A single tyrosine is the only aromatic residue in this helical site on the MIT domain-containing protein of Pleurotus. The rest of the site mixes aliphatic, polar and charged side chains. The binder was a nanobody, numbered here sequentially along its chain, as is the target.

Target sequence: MHGAEKGTLQQALSMAQEAVKLDTAKDSHGAVRAYIQSIKTLDTVIQRLTSSSQPDELQRVTSIRDTYIERVKLLSQRYSIPNEFNPQSQS

Starting nanobody: EVQLVESGGGLVQAGGSLGLSCSASGLIFSYAVMGWYRQAPGKQREFVARILLRGSTTYADTVKGRFTISRDNAKNTVYLQMNSLKPEDTAVYYCSSLTLLFQEYWGQGTLVTVSS

This is the structural model for those sequences.
Amino acid sequence: MHGAEKGTLQQALSMAQEAVKLDTAKDSHGAVRAYIQSIKTLDTVIQRLTSSSQPDELQRVTSIRDTYIERVKLLSQRYSIPNEFNPQSQS
Amino acid sequence: EVQLVESGGGLVQAGGSLGLSCSASGLIFSYAVMGWYRQAPGKQREFVARILLRGSTTYADTVKGRFTISRDNAKNTVYLQMNSLKPEDTAVYYCSSLTLLFQEYWGQGTLVTVSS
Repeated sequence: MHGAEKGTLQQALSMAQEAVKLDTAKDSHGAVRAYIQSIKTLDTVIQRLTSSSQPDELQRVTSIRDTYIERVKLLSQRYSIPNEFNPQSQS
Repeated sequence: EVQLVESGGGLVQAGGSLGLSCSASGLIFSYAVMGWYRQAPGKQREFVARILLRGSTTYADTVKGRFTISRDNAKNTVYLQMNSLKPEDTAVYYCSSLTLLFQEYWGQGTLVTVSS
């Protein structure tokens, strides 16, 4: 992993640490916001890993990004939190 | 302490089937990405299958259509059903977990031998 990718991954990890803390504390709105920030940062890492032919790390990072998306969808649906992964619930 | 314990390995003839299971403790199972890797003698460990929190799966090309990963969050258990086994599937199979903070945990492995 190159230095720029490593720095960006560390930013995504820092955001994820906040998200997990908020998730554990049952602050679902806060957790969703923090997970989404981490997802966006991980998208940058994934683009760079794809370009630099690092398939093992790409697979690892992609699985985590997808896991954050699944968690965002679950929390957003359960607590009716609109976002790009849960666009709108109708009443 | 996180512990992953595989079971179900053994000797099977080519074309046969075998089911592996992996029991997890010491982690929040429903928050973990679970997976299976394998290592054949003299080779590097390779990815086999992965299952995400809500059941989305990914497979190595070499096992697609023959292997199925599944999870039971109530039992903290992940499974690998292996069908149409080939001698090249012979390996030590490892259960893995990957936390939301990129921490990886591994089992000790279970040997699967596929005879021709």

Every structure, and every gain, loss or tie, was computed rather than measured.

## Round 1: Positions 50, 53 and 54

Three CDR2 edits, R to Y at position 50, L to H at 53 and R to K at 54, gave a predicted loss. The original side chains had rested against the target's Q59 and S63, T67, and E70, respectively. The variant had no reliable docking geometry, and no single edit could be blamed.

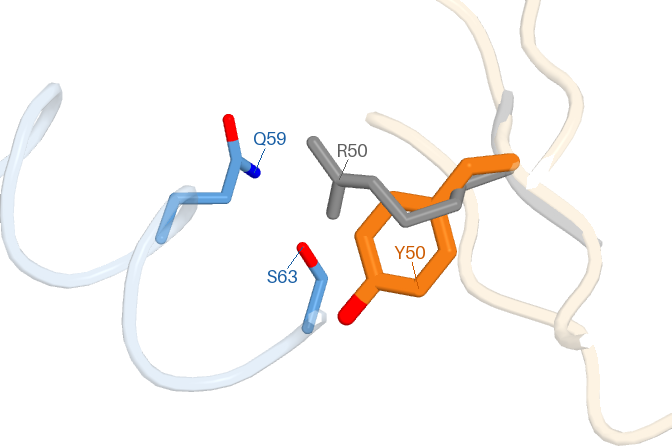
R to Y at position 50, laid onto the earlier pose near Q59 and S63, with the old side chain gray, the new one orange and target residues blue. In every panel, a dashed line is a polar contact in that particular model; the text follows the consensus of the predictions, so the two can differ.

## Round 2: Glutamine at 100

L to Q at position 100, in CDR3, was disfavored by the calculation. The leucine had touched the target's V20, T67 and Y68, with a backbone hydrogen bond to Y68. No dependable pose emerged for glutamine, whose amide probably suited this largely nonpolar patch poorly.

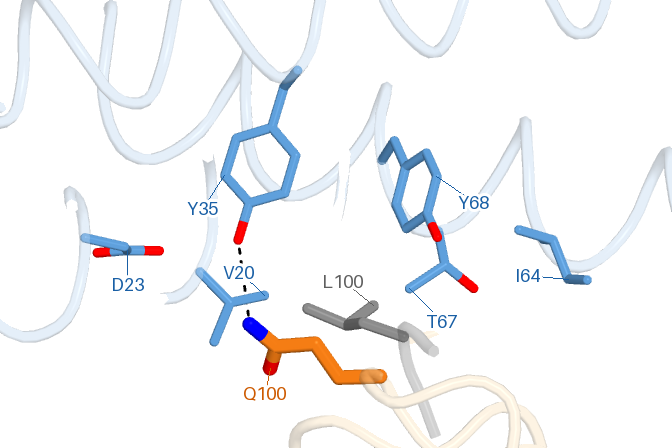
L to Q at position 100, near target V20, T67 and Y68.

## Round 3: Glutamate at 100

With L to E at position 100, the nanobody was less likely to bind, by the model, and again lacked a trustworthy pose. Stripping water from a carboxylate is costly. Together, the two substitutions suggested that the target's V20 and Y68 preferred a hydrophobic neighbor.

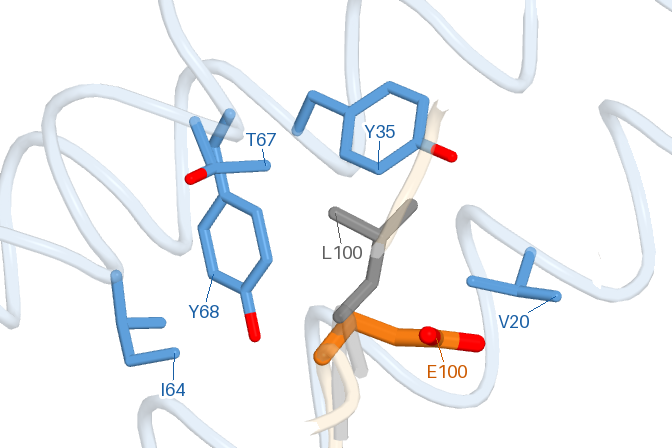
E in place of L at position 100, beside target V20, I64 and Y68.

## Round 4: Phenylalanine at 101

L to F at position 101 made essentially no predicted difference. The ring kept this CDR3 leucine's contacts with the target's L13, A16 and Q17 and also reached V20. There was apparently room for more bulk but little reward, and leucine stayed.

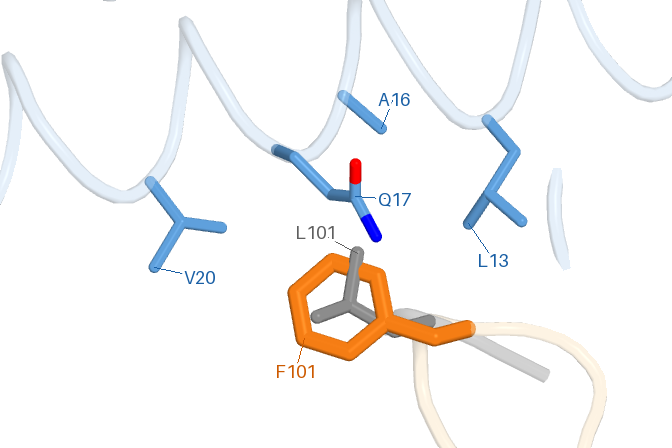
L to F at position 101, with target L13, A16, Q17 and V20.

## Round 5: Positions 31, 54 and 102

Combining Y to L at position 31, R to E at 54 and F to A at 102 produced a predicted loss, with no convincing pose. The binder's Y31 had hydrogen-bonded to the target's D23, while F102 had nestled among L9, L42, V61 and I64. Alanine may have left that hydrophobic cluster unfilled, though its effect was not isolated.

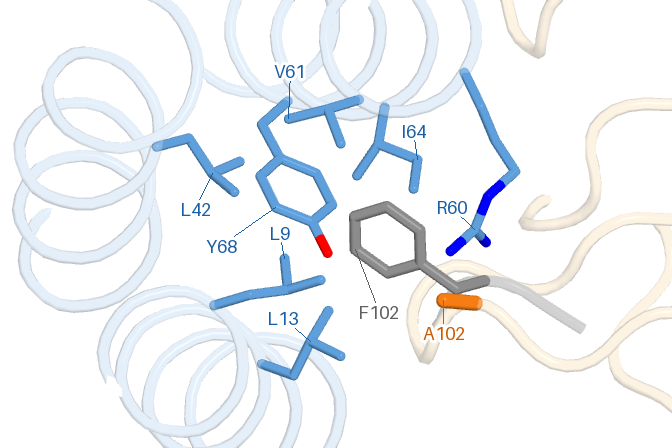
F to A at position 102, among target L9, L42, V61 and I64.

## Round 6: Tyrosine at 33

The calculation disfavored V to Y at position 33, in CDR1. Valine had sat against the target's T67, whereas the tyrosine variant could not be placed with confidence. A large ring may have crowded the helix.

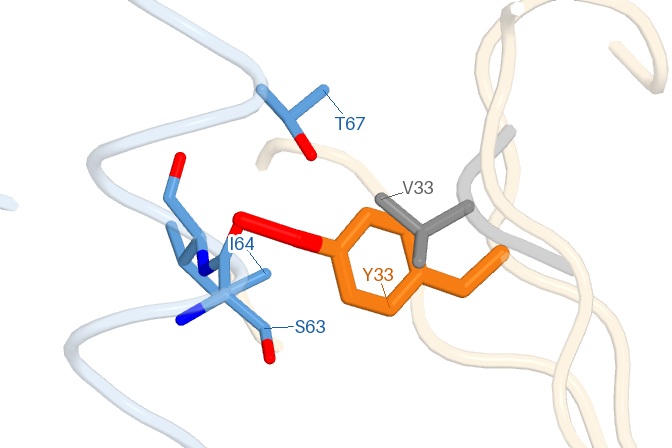
V to Y at position 33, near target S63, I64 and T67.

## Round 7: Positions 54, 102 and 103

R to E at position 54, F to Y at 102 and Q to E at 103 together brought a large predicted gain, and this became the best design so far. The binder's Y102 retained the target's L9, V61 and I64, traded L42 for L13 and R60, and hydrogen-bonded to E57. Tyrosine offers both a nonpolar ring and a polar tip, a plausible match for a hydrophobic patch edged by an acid.

The binder's E54 kept arginine's packing and backbone hydrogen bond with the target's E70, and position 103 made no lasting contact before or after. The binder's L100 lost touch with T67, and L101 with L13 and A16. Credit belonged to the three edits jointly.

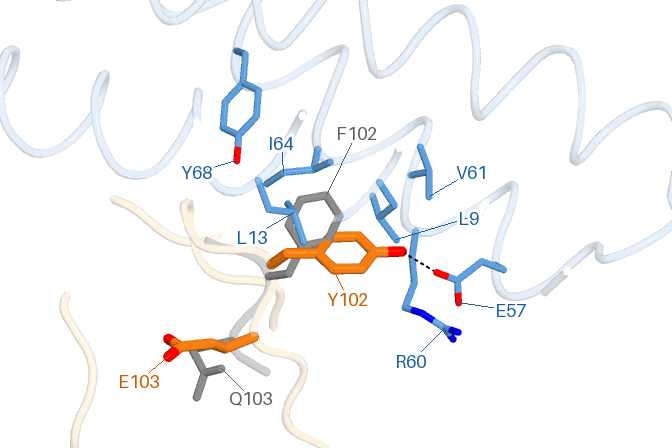
F to Y at position 102 and Q to E at 103, with target L9, L13, E57, R60, V61 and I64.

## Round 8: Positions 50, 100 and 102

After R to S at position 50, L to V at 100 and Y to I at 102, the design was far less likely to bind, by the model. In the best design so far, the binder's R50 had hydrogen-bonded to the target's Q59 and S63 and formed a salt bridge with D66. Shortening it along with two CDR3 contact residues probably removed too much at once, and the pose became uncertain.

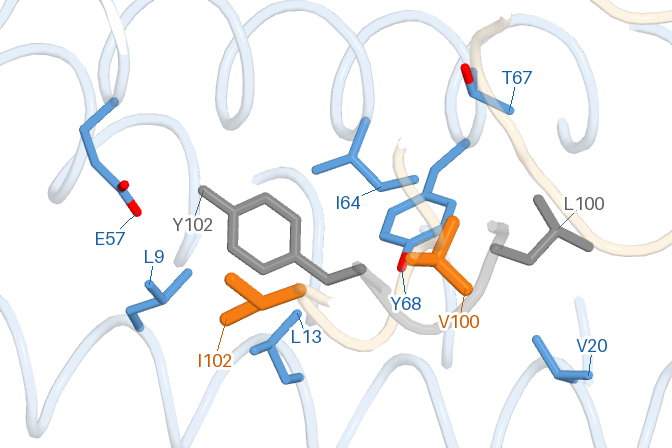
Y to I at position 102 and L to V at 100, laid onto the earlier pose near target L13, V20, I64 and Y68.

## Round 9: Glutamine at 104

E to Q at position 104, in CDR3, was favored by the calculation and carried forward. Glutamate's salt bridge with the target's R60 became a hydrogen bond, and the packing remained. Elsewhere, the binder's R50 loosened from Q59 and S63, and S56 lost a hydrogen bond to E70. These contacts did not explain the gain, though removing a negative charge may have helped near an acid-rich site.

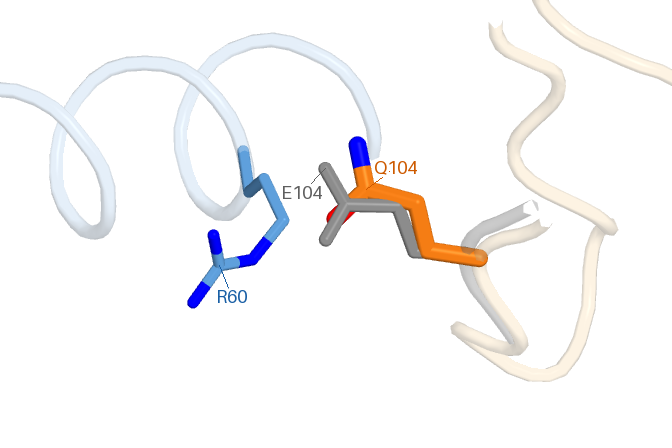
E to Q at position 104, facing target R60.

## Round 10: Isoleucine at 54

E to I at position 54 was about neutral in the calculation, so glutamate stayed. Both side chains lay against the target's E70, suggesting that this contact depended little on charge.

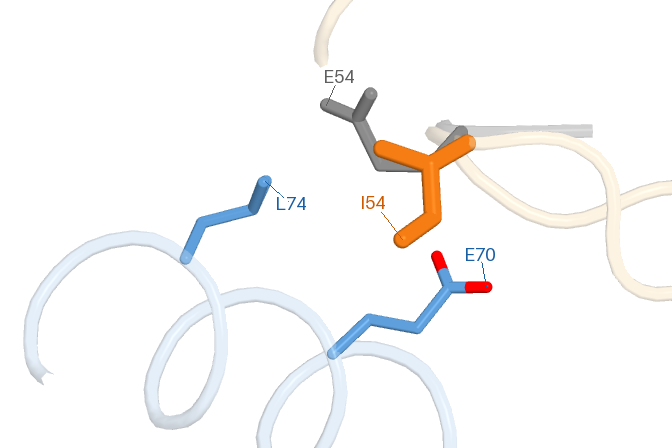
E to I at position 54, beside target E70 and L74.

## Round 11: Lysine at 31

Y to K at position 31, in CDR1, yielded a predicted gain and the new best design so far. Tyrosine had by then only grazed the target's R71, and lysine found no regular partner. The binder's framework R45 gained a salt bridge with the target's D56, while also approaching the like-charged R60. Any benefit was probably indirect, perhaps from a better overall charge balance.

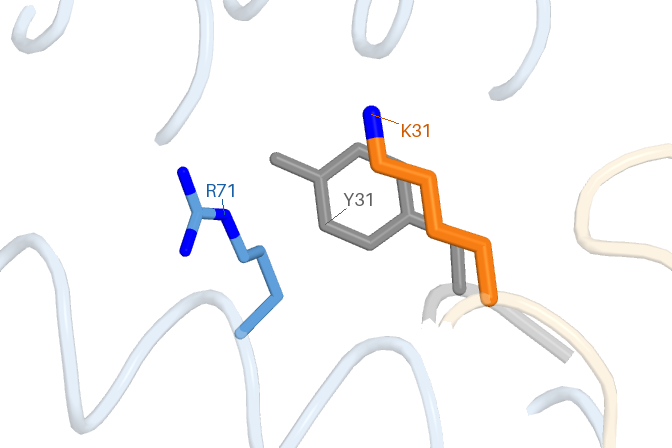
Y to K at position 31, near target R71.

## Round 12: Positions 54, 56 and 101

The calculation strongly disfavored E to Q at position 54, S to H at 56 and L to N at 101. The binder's Q54 held the target's E70, adding a backbone hydrogen bond but losing L74, and position 56 still only brushed E70. Where L101 had packed against Q17 and V20, asparagine scarcely reached Q17. That lost nonpolar contact was a plausible cause, untested on its own.

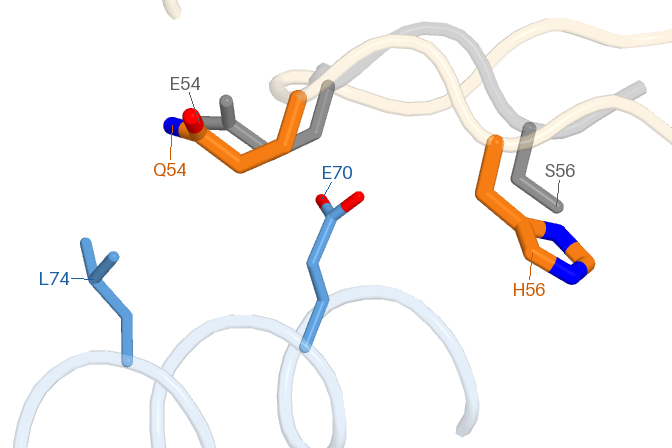
E to Q at position 54 and S to H at 56, with target E70 and L74.

## Round 13: Isoleucine at 102

Y to I at position 102, this time alone, caused a large predicted loss. Isoleucine kept the target's L13, R60 and I64 but no longer reached L9 or V61. New contacts from the binder's S56 and L100 did not compensate. Hydrophobicity alone seemed insufficient without the ring's length and breadth.

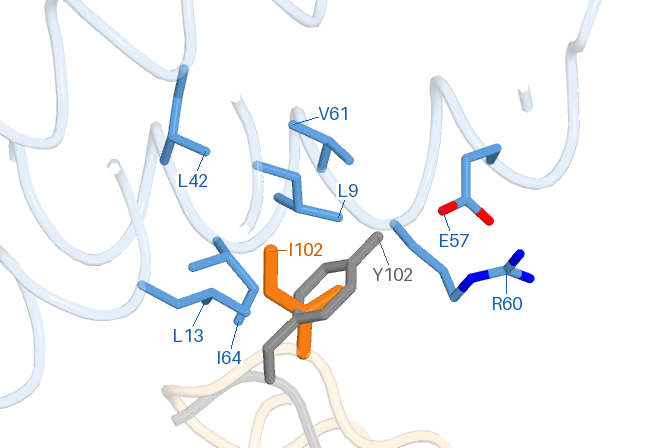
Y to I at position 102, among target L9, L13, R60, V61 and I64.

## Round 14: Phenylalanine at 50

R to F at position 50 left the design much less likely to bind, by the model, and without a credible pose. Arginine had supplied a hydrogen bond to the target's S63 and a salt bridge with D66. Phenylalanine could offer neither, which probably explained the drop.

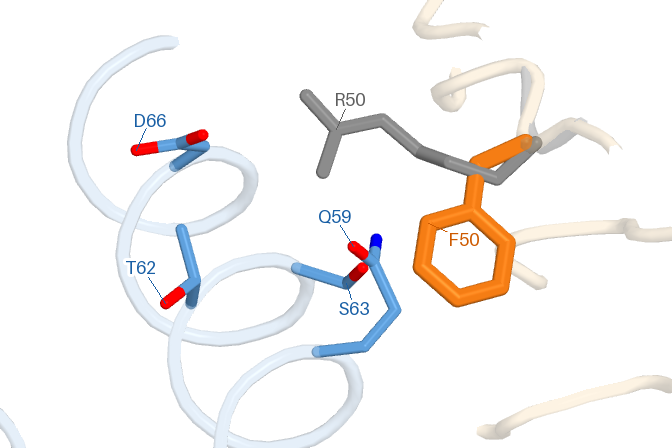
R to F at position 50, laid onto the earlier pose near target S63 and D66.

## Round 15: Positions 98, 100 and 102

L to F at position 98, L to M at 100 and Y to H at 102 amounted to a large predicted loss. The binder's L98 had leaned on the target's R60 and I64, L100 had bonded through its backbone to Y68, and Y102 had spanned the patch around V61. With no settled pose, the damage from reshaping these CDR3 residues could not be apportioned.

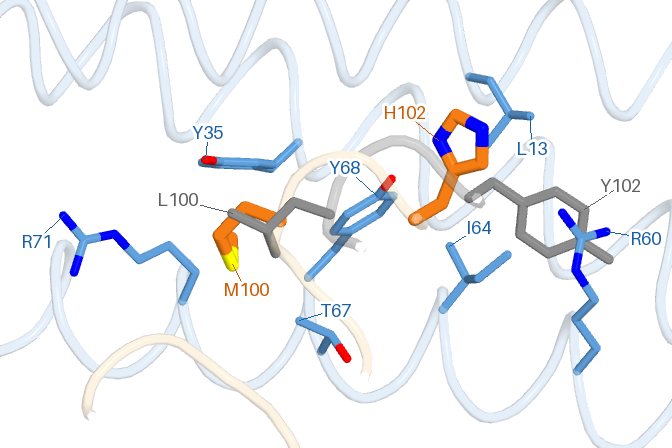
Y to H at position 102 and L to M at 100, near target L13, R60, I64 and Y68.

## Round 16: Threonine at 33

V to T at position 33 was favored by the calculation and kept. Valine had by then only skimmed the target's S63 and T67, whereas threonine hydrogen-bonded to T67. Adding a hydroxyl without adding bulk probably suited a spot where tyrosine had been disfavored. Other contacts shifted too: the binder's L53 exchanged packing on T67 for a backbone hydrogen bond to E70, Y37 reached Q59, and Q104 lost its hydrogen bond to R60.

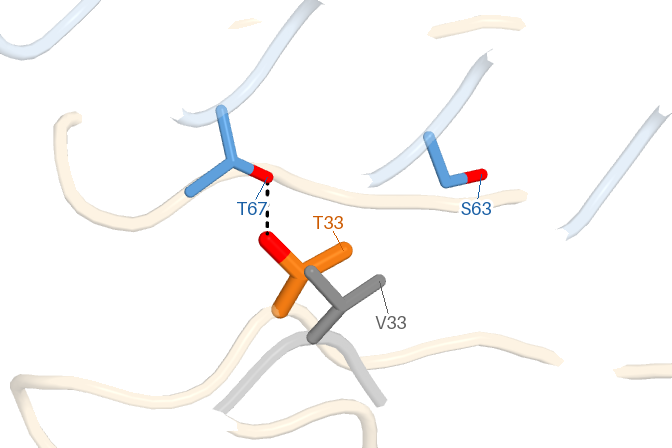
V to T at position 33, beside target S63 and T67.

## What the predictions favor

The best design overall came from round 16 and carried K31, T33, E54, Y102, E103 and Q104. It had a confidently modelled interface and was far more likely to bind than the start, by the model.

Final nanobody: EVQLVESGGGLVQAGGSLGLSCSASGLIFSKATMGWYRQAPGKQREFVARILLEGSTTYADTVKGRFTISRDNAKNTVYLQMNSLKPEDTAVYYCSSLTLLYEQYWGQGTLVTVSS

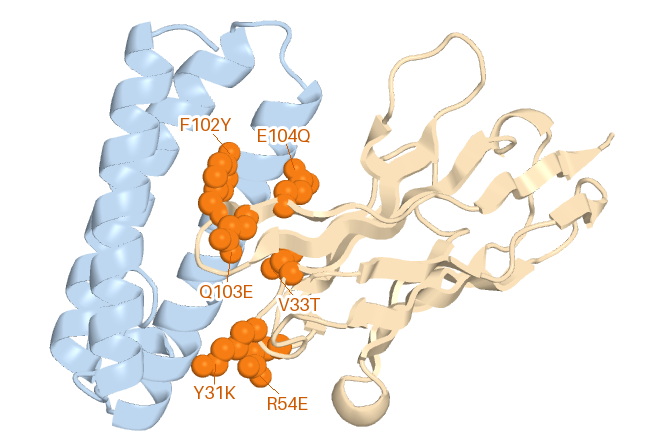
The final complex, with the target pale blue, the binder pale orange and side chains that differ from the start as orange spheres.

The predictions favored a hydrophobic CDR3 flanked by polar contacts. The binder's position 102 did best with a large aromatic residue, with tyrosine covering the target's L9, L13, R60, V61 and I64 and bonding to E57. Leucines at 98, 100 and 101 extended that surface across I64, Y68 and V20, and position 101 also tolerated phenylalanine.

On the polar side, the calculations favored arginine at binder position 50 for the target's S63 and D66, a small hydroxyl at 33 for T67, and a neutral amide at 104 beside R60. Position 54 accepted glutamate or isoleucine, and lysine at 31 helped without a steady contact. The changes to avoid, by the model, were glutamine or glutamate at 100, a bulky ring at 33, phenylalanine at 50 and a shorter aliphatic side chain at 102.